The target was a MarR family winged helix-turn-helix transcriptional regulator from Lacticaseibacillus: MNLGEDDQIVDKIFQVSQSEKNVIHRQLKTFGLNAIQARALNFIADHPGTIQKSLSEHLGKPGATTTNILKVLETSGLIVRRVQETNERQKQLYLSPAGQETAAAVRQIFIEMENRIRSLLAKNEQDLLLRLLDQVQAGLANAQ

The starting design was a 72-residue minibinder: MSAEEKLEEFLEKIEEKNPDDPEEVEQLREIVEEGGFFSDEDEAEVVLQVYGFSPEEVERLAEELVAVGREM

Folding the sequences together gives this model.
């Protein structure tokens, strides 16, 4: 996206975000995943036994989208669904052993991205960047 | 080809791949009509994967479907 001038903060935030997305996307493809599938896998890794509704809330996506994500993950052998004895309609989500390995690899991709970004900056610049981004994010979220 | 014609062609391919599951095709039609996967390539890719498109098709078609969604 180009809003006209290279010096605009809006443009720079967008460009950095796209650069990160492109790097991560290429690395995730080596595991047959895209970014939203990786986010879903990691959420289940952090919340074994979670349900689809909680995953949809985490992803910020409608239930139908989440259903399709789960179908892909299940077909890929990365998750399993289990029905509780209480006969609940909502199946609980767990990683398979292959899913556990993949989630660990996905986590390493994000750790490597963080380390790569930090290596581009001096320590004081890292701290300043975090504070400035937090300030901007808080201001935009708190338009209450 | 118009955005609507591309969408119909895509839906026809989905029906061909899933002739025995009309409920899934109808669910996808609802998502498409609401613009659910046309605004995000990751969502378009997921849908294409569910319906058995090849990796090459997924990469090519996901961009096209997002473009269609923007026009609708």
């Amino acid at each position: 996206m180009n809003l006209g001038e290279d010096d605009q903060i809006v443009d720079k935030i967008f460009q950095v975000s796209q650069s990160e997305k492109n790097v991560i996307h290429r690395q995730l493809k080596t595991f047959g995943l895209n970014a939203i599938q990786a986010r879903a896998l990691n959420f289940i890794a952090d919340h074994p036994g979670t349900i689809q509704k909680s995953l949809s809330e985490h992803l910020g996506k409608p239930g139908a989208t989440t259903t399709n994500i789960l179908k892909v993950l299940e077909t890929s052998g990365l998750i399993v669904r289990r029905v509780q004895e209480t006969n609940e309609r909502q199946k609980q989500l767990y990683l398979s052993p292959a899913g556990q390995e993949t989630a660990a690899a996905v986590r390493q991709i994000f750790i490597e991205m963080e380390n790569r970004i930090r290596s581009l900056l001096a320590k004081n610049e890292q701290d300043l960047l975090l504070r400035l981004l937090d300030q901007v994010q808080a201001g935009l979220a708190n338009a209450q | 080809m118009s955005a609507e014609e591309k969408l119909e062609e895509f839906l026809e391919k989905i029906e061909e791949k899933n002739p025995d599951d009309p409920e899934e095709v109808e669910q996808l039609r609802e998502i498409v009509e609401e613009g659910g996967f046309f605004s995000d390539e990751d969502e378009a890719e997921v849908v294409l994967q569910v319906y058995g498109f090849s990796p090459e098709e997924v990469e090519r078609l996901a961009e096209e479907l997002v473009a269609v969604g923007r026009e609708m």

The site combined hydrophobic side chains (Ile36, Ala64, Ile69, Val72) with polar ones (Asn34, Gln37, Thr65, Asn68) and lysines (Lys29, Lys61, Lys71). The binder met it mainly through helix 3, supported by Ile31 in helix 2, Asp40 in a loop and Glu59 in helix 4. Every verdict on binding here, like every structure, came from prediction rather than measurement.

## Step 1: V46M+V50T

Computed binding fell sharply with V46M+V50T. These helix 3 valines had rested against target Gln37, Asn68, Ile69 and Lys71, and the variant could not be placed reliably. Methionine may have been too long, or threonine too polar at position 50.

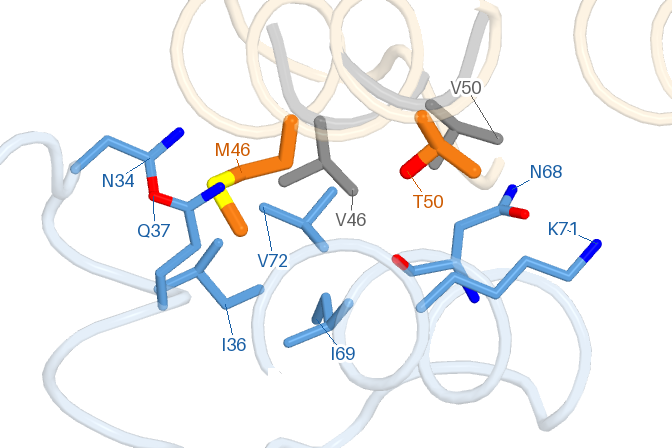
V46M+V50T overlaid on the earlier pose near target Gln37, Asn68 and Ile69, with old side chains gray, new ones orange and target residues blue. These views use one predicted model apiece and draw its polar contacts as dashes; only those that persist from model to model count as bonds in the text.

## Step 2: E24L+Q27E

E24L+Q27E was predicted to be harmless, but offered no gain and was not kept. In helix 2, Glu24 had only grazed target Lys71, and Gln27 target Ala64. Neither replacement held a contact, so apparently little was lost.

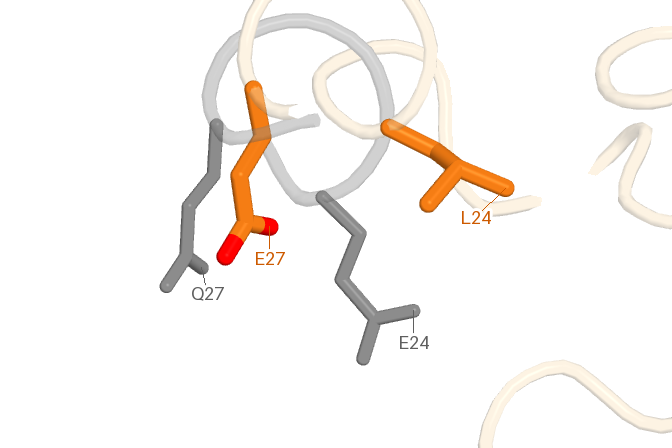
E24L+Q27E, with the old binder overlaid on the new pose and no target residue near enough to draw.

## Step 3: I31A+E59R

I31A+E59R lowered computed binding. Binder Ile31 had leaned on target Ala64, and binder Glu59 had formed a salt bridge with target Lys29; afterwards the pose was uncertain. Lost hydrophobic bulk, repulsion between arginine and lysine, or both could account for this.

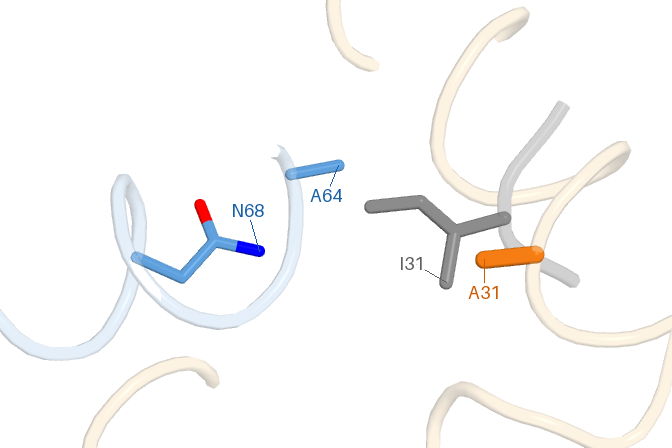
I31A overlaid on the earlier pose, beside target Ala64 and Asn68.

## Step 4: E24D+I31L

With E24D+I31L, computed binding stayed about level. Binder Asp24 lost the faint contact with target Lys71, while Leu31 covered target Ala64 as isoleucine had, suggesting that a similar hydrophobe sufficed. The starting sequence remained the working design.

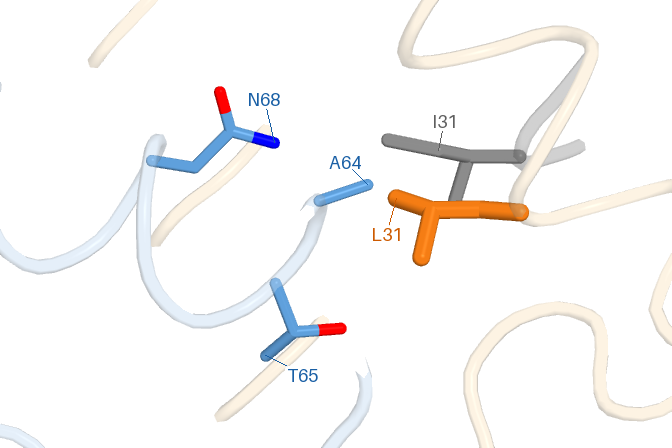
I31L beside target Ala64, Thr65 and Asn68.

## Step 5: D42K+V50I

D42K+V50I was predicted to be very harmful. Binder Asp42 had nestled against target Asn34 and Ile36, hydrogen-bonding to the latter's backbone, and no dependable pose survived. Lysine cannot accept hydrogen bonds as a carboxylate does, although the larger Ile50 may also have crowded the interface.

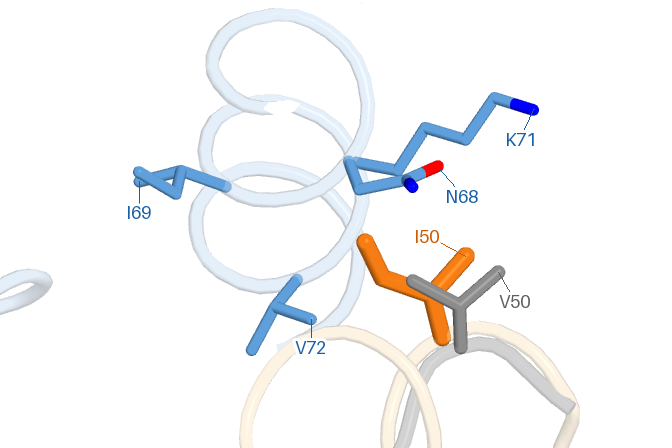
V50I overlaid on the earlier pose, near target Asn68, Lys71 and Val72.

## Step 6: E43D+E45D

Shortening two helix 3 acids through E43D+E45D sent computed binding steeply down. Glu43 had paired with target Lys61, and Glu45 had hydrogen-bonded to target Asn34. The variant lacked a trustworthy pose despite its unchanged charge, perhaps because aspartate has less reach and favors helices less.

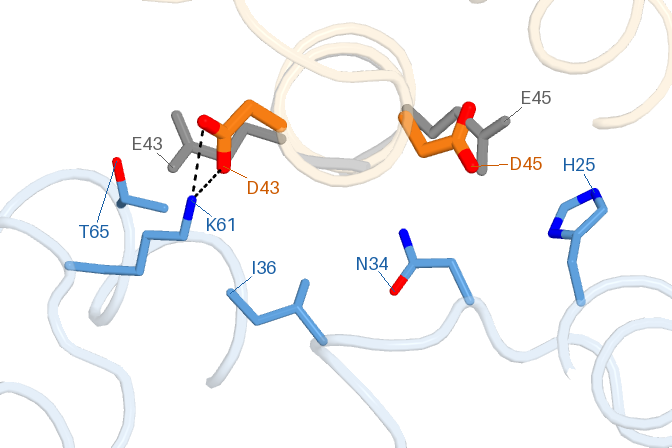
E43D+E45D with target Asn34, Lys61 and Thr65.

## Step 7: E45D+V46I

For E45D+V46I, the prediction was again one of severe harm. The binder's bond to target Asn34 and its fit against target Gln37, Asn68 and Ile69 gave way to an uncertain placement. E45D had now appeared in two large losses, which cast suspicion on it without isolating it.

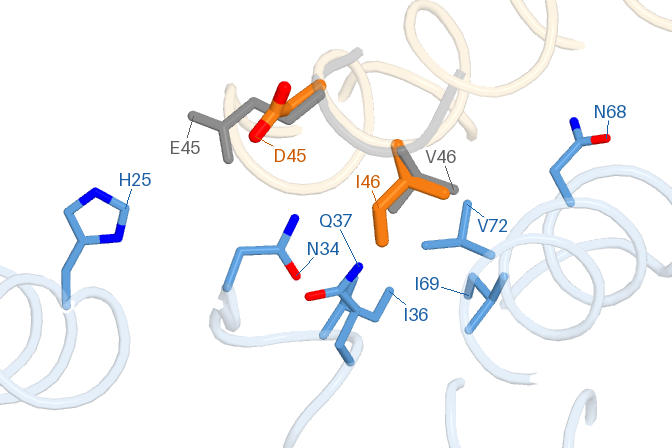
E45D+V46I near target Asn34, Gln37, Asn68 and Ile69.

## Step 8: E30R+V46T

E30R+V46T was predicted to be helpful, and the variant became the working design. Binder Thr46 kept valine's packing against target Asn68 and Ile69 while turning the contact with target Gln37 into a hydrogen bond. Threonine offers a hydroxyl on a valine-like frame, which plausibly suited this partly polar spot. Position 30, in helix 2, made no lasting contact before or after.

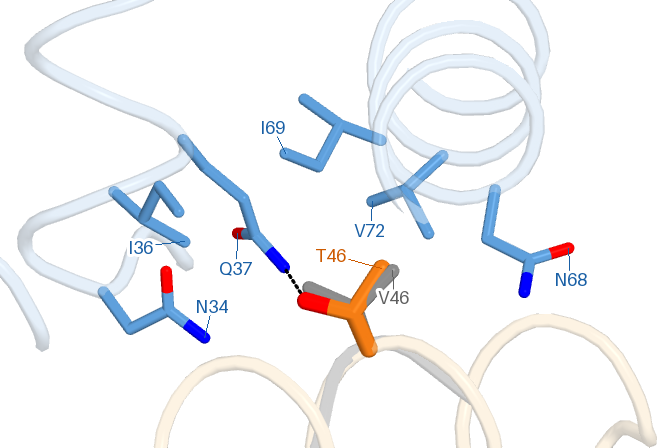
V46T among target Gln37, Asn68 and Ile69.

## Step 9: T46V+R60E

Computed binding went down with T46V+R60E. The restored valine still packed in place but could not hydrogen-bond to target Gln37, and position 60, in helix 4, held no contact in either form. This supported a role for the hydroxyl, though the charge reversal may have contributed.

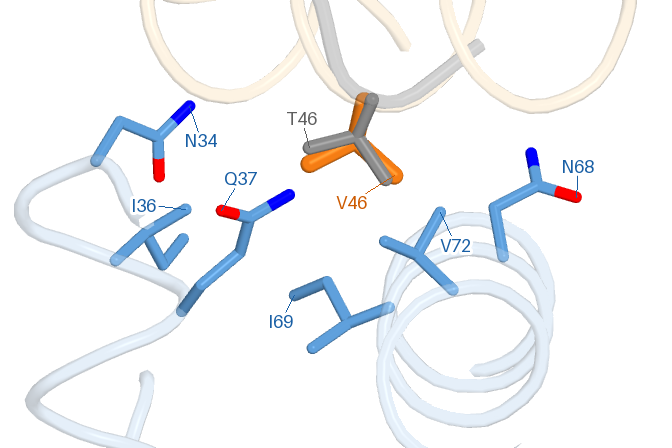
T46V among target Gln37, Asn68 and Ile69.

## Step 10: E45T+V50L

A large drop in computed binding followed E45T+V50L, and the pose became unreliable. Threonine was probably too short to reach target Asn34 as Glu45 had, and leucine may have overfilled the space Val50 occupied against target Asn68 and Lys71.

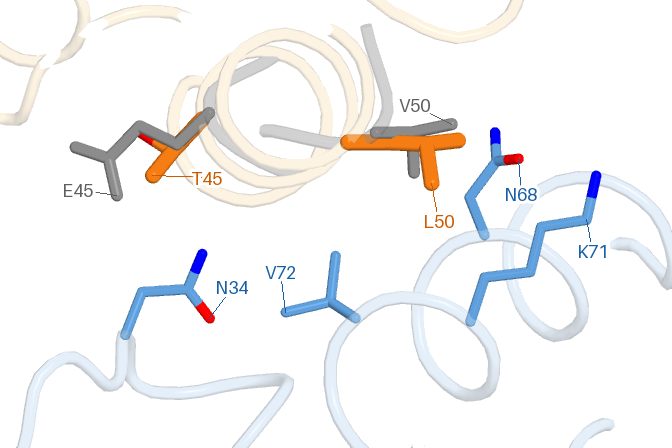
E45T+V50L near target Asn34, Asn68 and Lys71.

## Step 11: E43F+V50G

E43F+V50G was predicted to be strongly harmful, leaving no credible pose. Phenylalanine could not replace the salt bridge from binder Glu43 to target Lys61. Glycine removed the side chain that had met target Asn68 and Lys71, and may also have loosened helix 3.

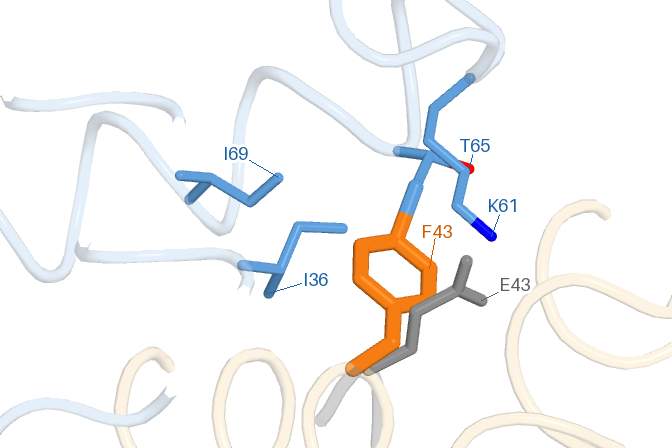
E43F beside target Ile36, Lys61 and Thr65.

## Step 12: E45M+Q49N

E45M+Q49N cut computed binding severely. Gln49, in helix 3, had hydrogen-bonded to target Gln37 and lain against target Val72; the variant's placement was doubtful. Asparagine may have fallen short of those partners, while methionine lacked the carboxylate that had engaged target Asn34.

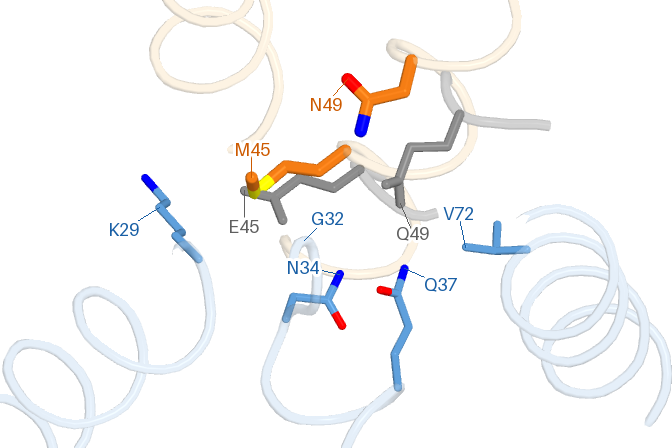
E45M+Q49N overlaid on the earlier pose, near target Asn34, Gln37 and Val72.

## Step 13: E24L+T46I

E24L+T46I was predicted to be harmful. Binder Ile46 kept the local packing but lost the hydrogen bond to target Gln37, and binder Val50 lost contact with target Lys71. Position 24 had no stable partner either way, and E24L had been tolerated in step 2, making isoleucine the likelier cause.

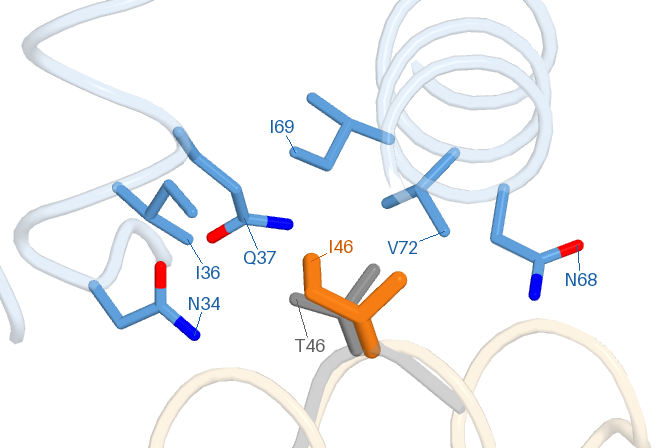
T46I among target Gln37, Asn68 and Ile69.

## Step 14: F37Y+A44I

Computed binding rose sharply with F37Y+A44I, and both mutations entered the working design. Neither binder position, 37 in a loop or 44 in helix 3, touched the target consistently before or after. Elsewhere, hydrogen bonds appeared from binder Gln27 to target Asn68 and from binder Glu43 to target Thr65. The larger side chains may have adjusted the binder's own packing, but their contacts did not explain the gain.

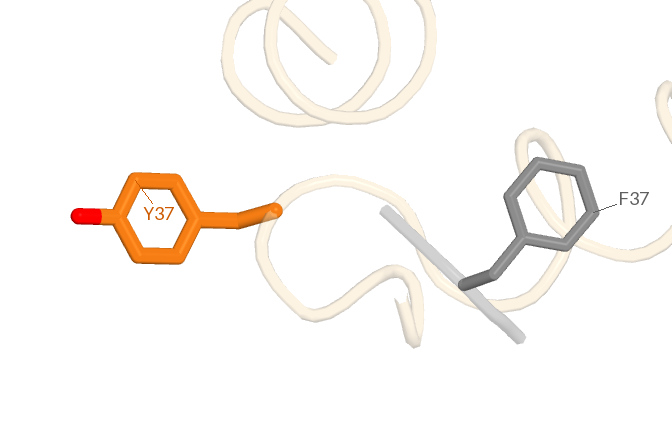
F37Y, with the old binder overlaid on the new pose and no target residue near enough to draw.

## Step 15: D40H+E45R

D40H+E45R drove computed binding far down. Binder His40 only brushed target Lys61, where Asp40 had made a salt bridge, and Arg45 lay against target His25 instead of bonding to Asn34. Binder Thr46 gained a hydrogen bond to target Asn34, while binder Glu59 traded its salt bridge with target Lys29 for a hydrogen bond to His25. The new contacts apparently could not offset the lost charge pairs.

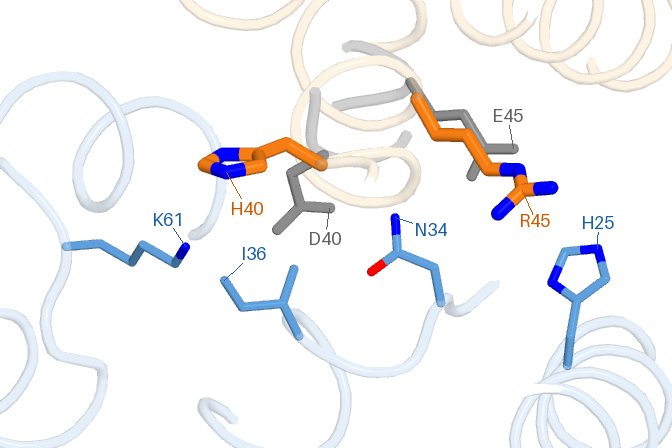
D40H+E45R with target His25, Asn34 and Lys61.

## Step 16: E43K+Q49D

E43K+Q49D was predicted to be highly harmful, and no convincing pose emerged. Binder Glu43 had engaged target Lys61 and Thr65, so lysine probably replaced attraction with repulsion. Aspartate, like asparagine earlier, may have been too short to preserve Gln49's contacts with target Gln37 and Val72.

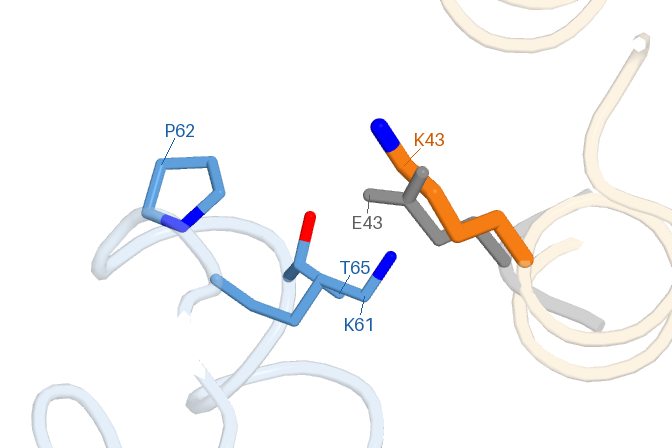
E43K beside target Lys61, Pro62 and Thr65.

## The resulting design

The best design came from step 14 and carried E30R+F37Y+A44I+V46T, with computed binding far above the start and a confidently predicted interface: MSAEEKLEEFLEKIEEKNPDDPEEVEQLRRIVEEGGYFSDEDEIETVLQVYGFSPEEVERLAEELVAVGREM

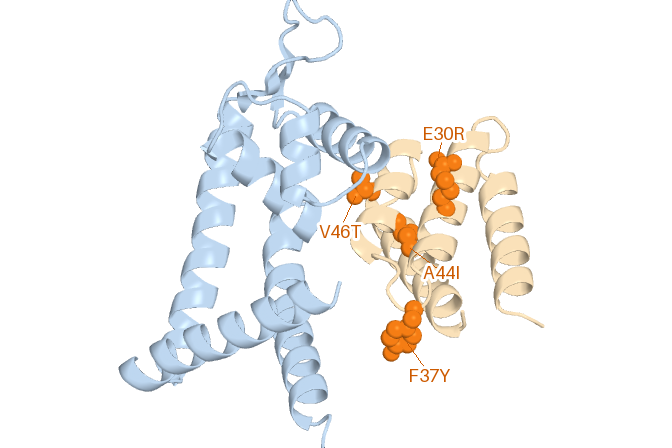
The final complex, with the target pale blue, the binder pale orange and side chains that differ from the start as orange spheres.

The predictions favored a binder whose helix 3 carried the interface, with acids facing the target's lysines and hydrogen-bond donors. Binder Asp40 and Glu43 paired with target Lys61, Glu59 with target Lys29, Glu45 with target Asn34, and Asp42 with the target backbone at Ala35 and Ile36. Target Gln37 was best served by a small hydroxyl-bearing residue at binder position 46 and a full-length glutamine at 49. Valine suited binder position 50, isoleucine or leucine suited 31, and Gln27 added a bond to target Asn68. Binder Tyr37 and Ile44 were favored as a pair, probably indirectly, while position 24 appeared permissive.

Because mutations came in pairs, individual blame remained an inference. Even so, the predictions argued against shortening, neutralizing or reversing the binder's interface acids, shortening Gln49, replacing Val50, or placing a purely hydrophobic side chain at position 46.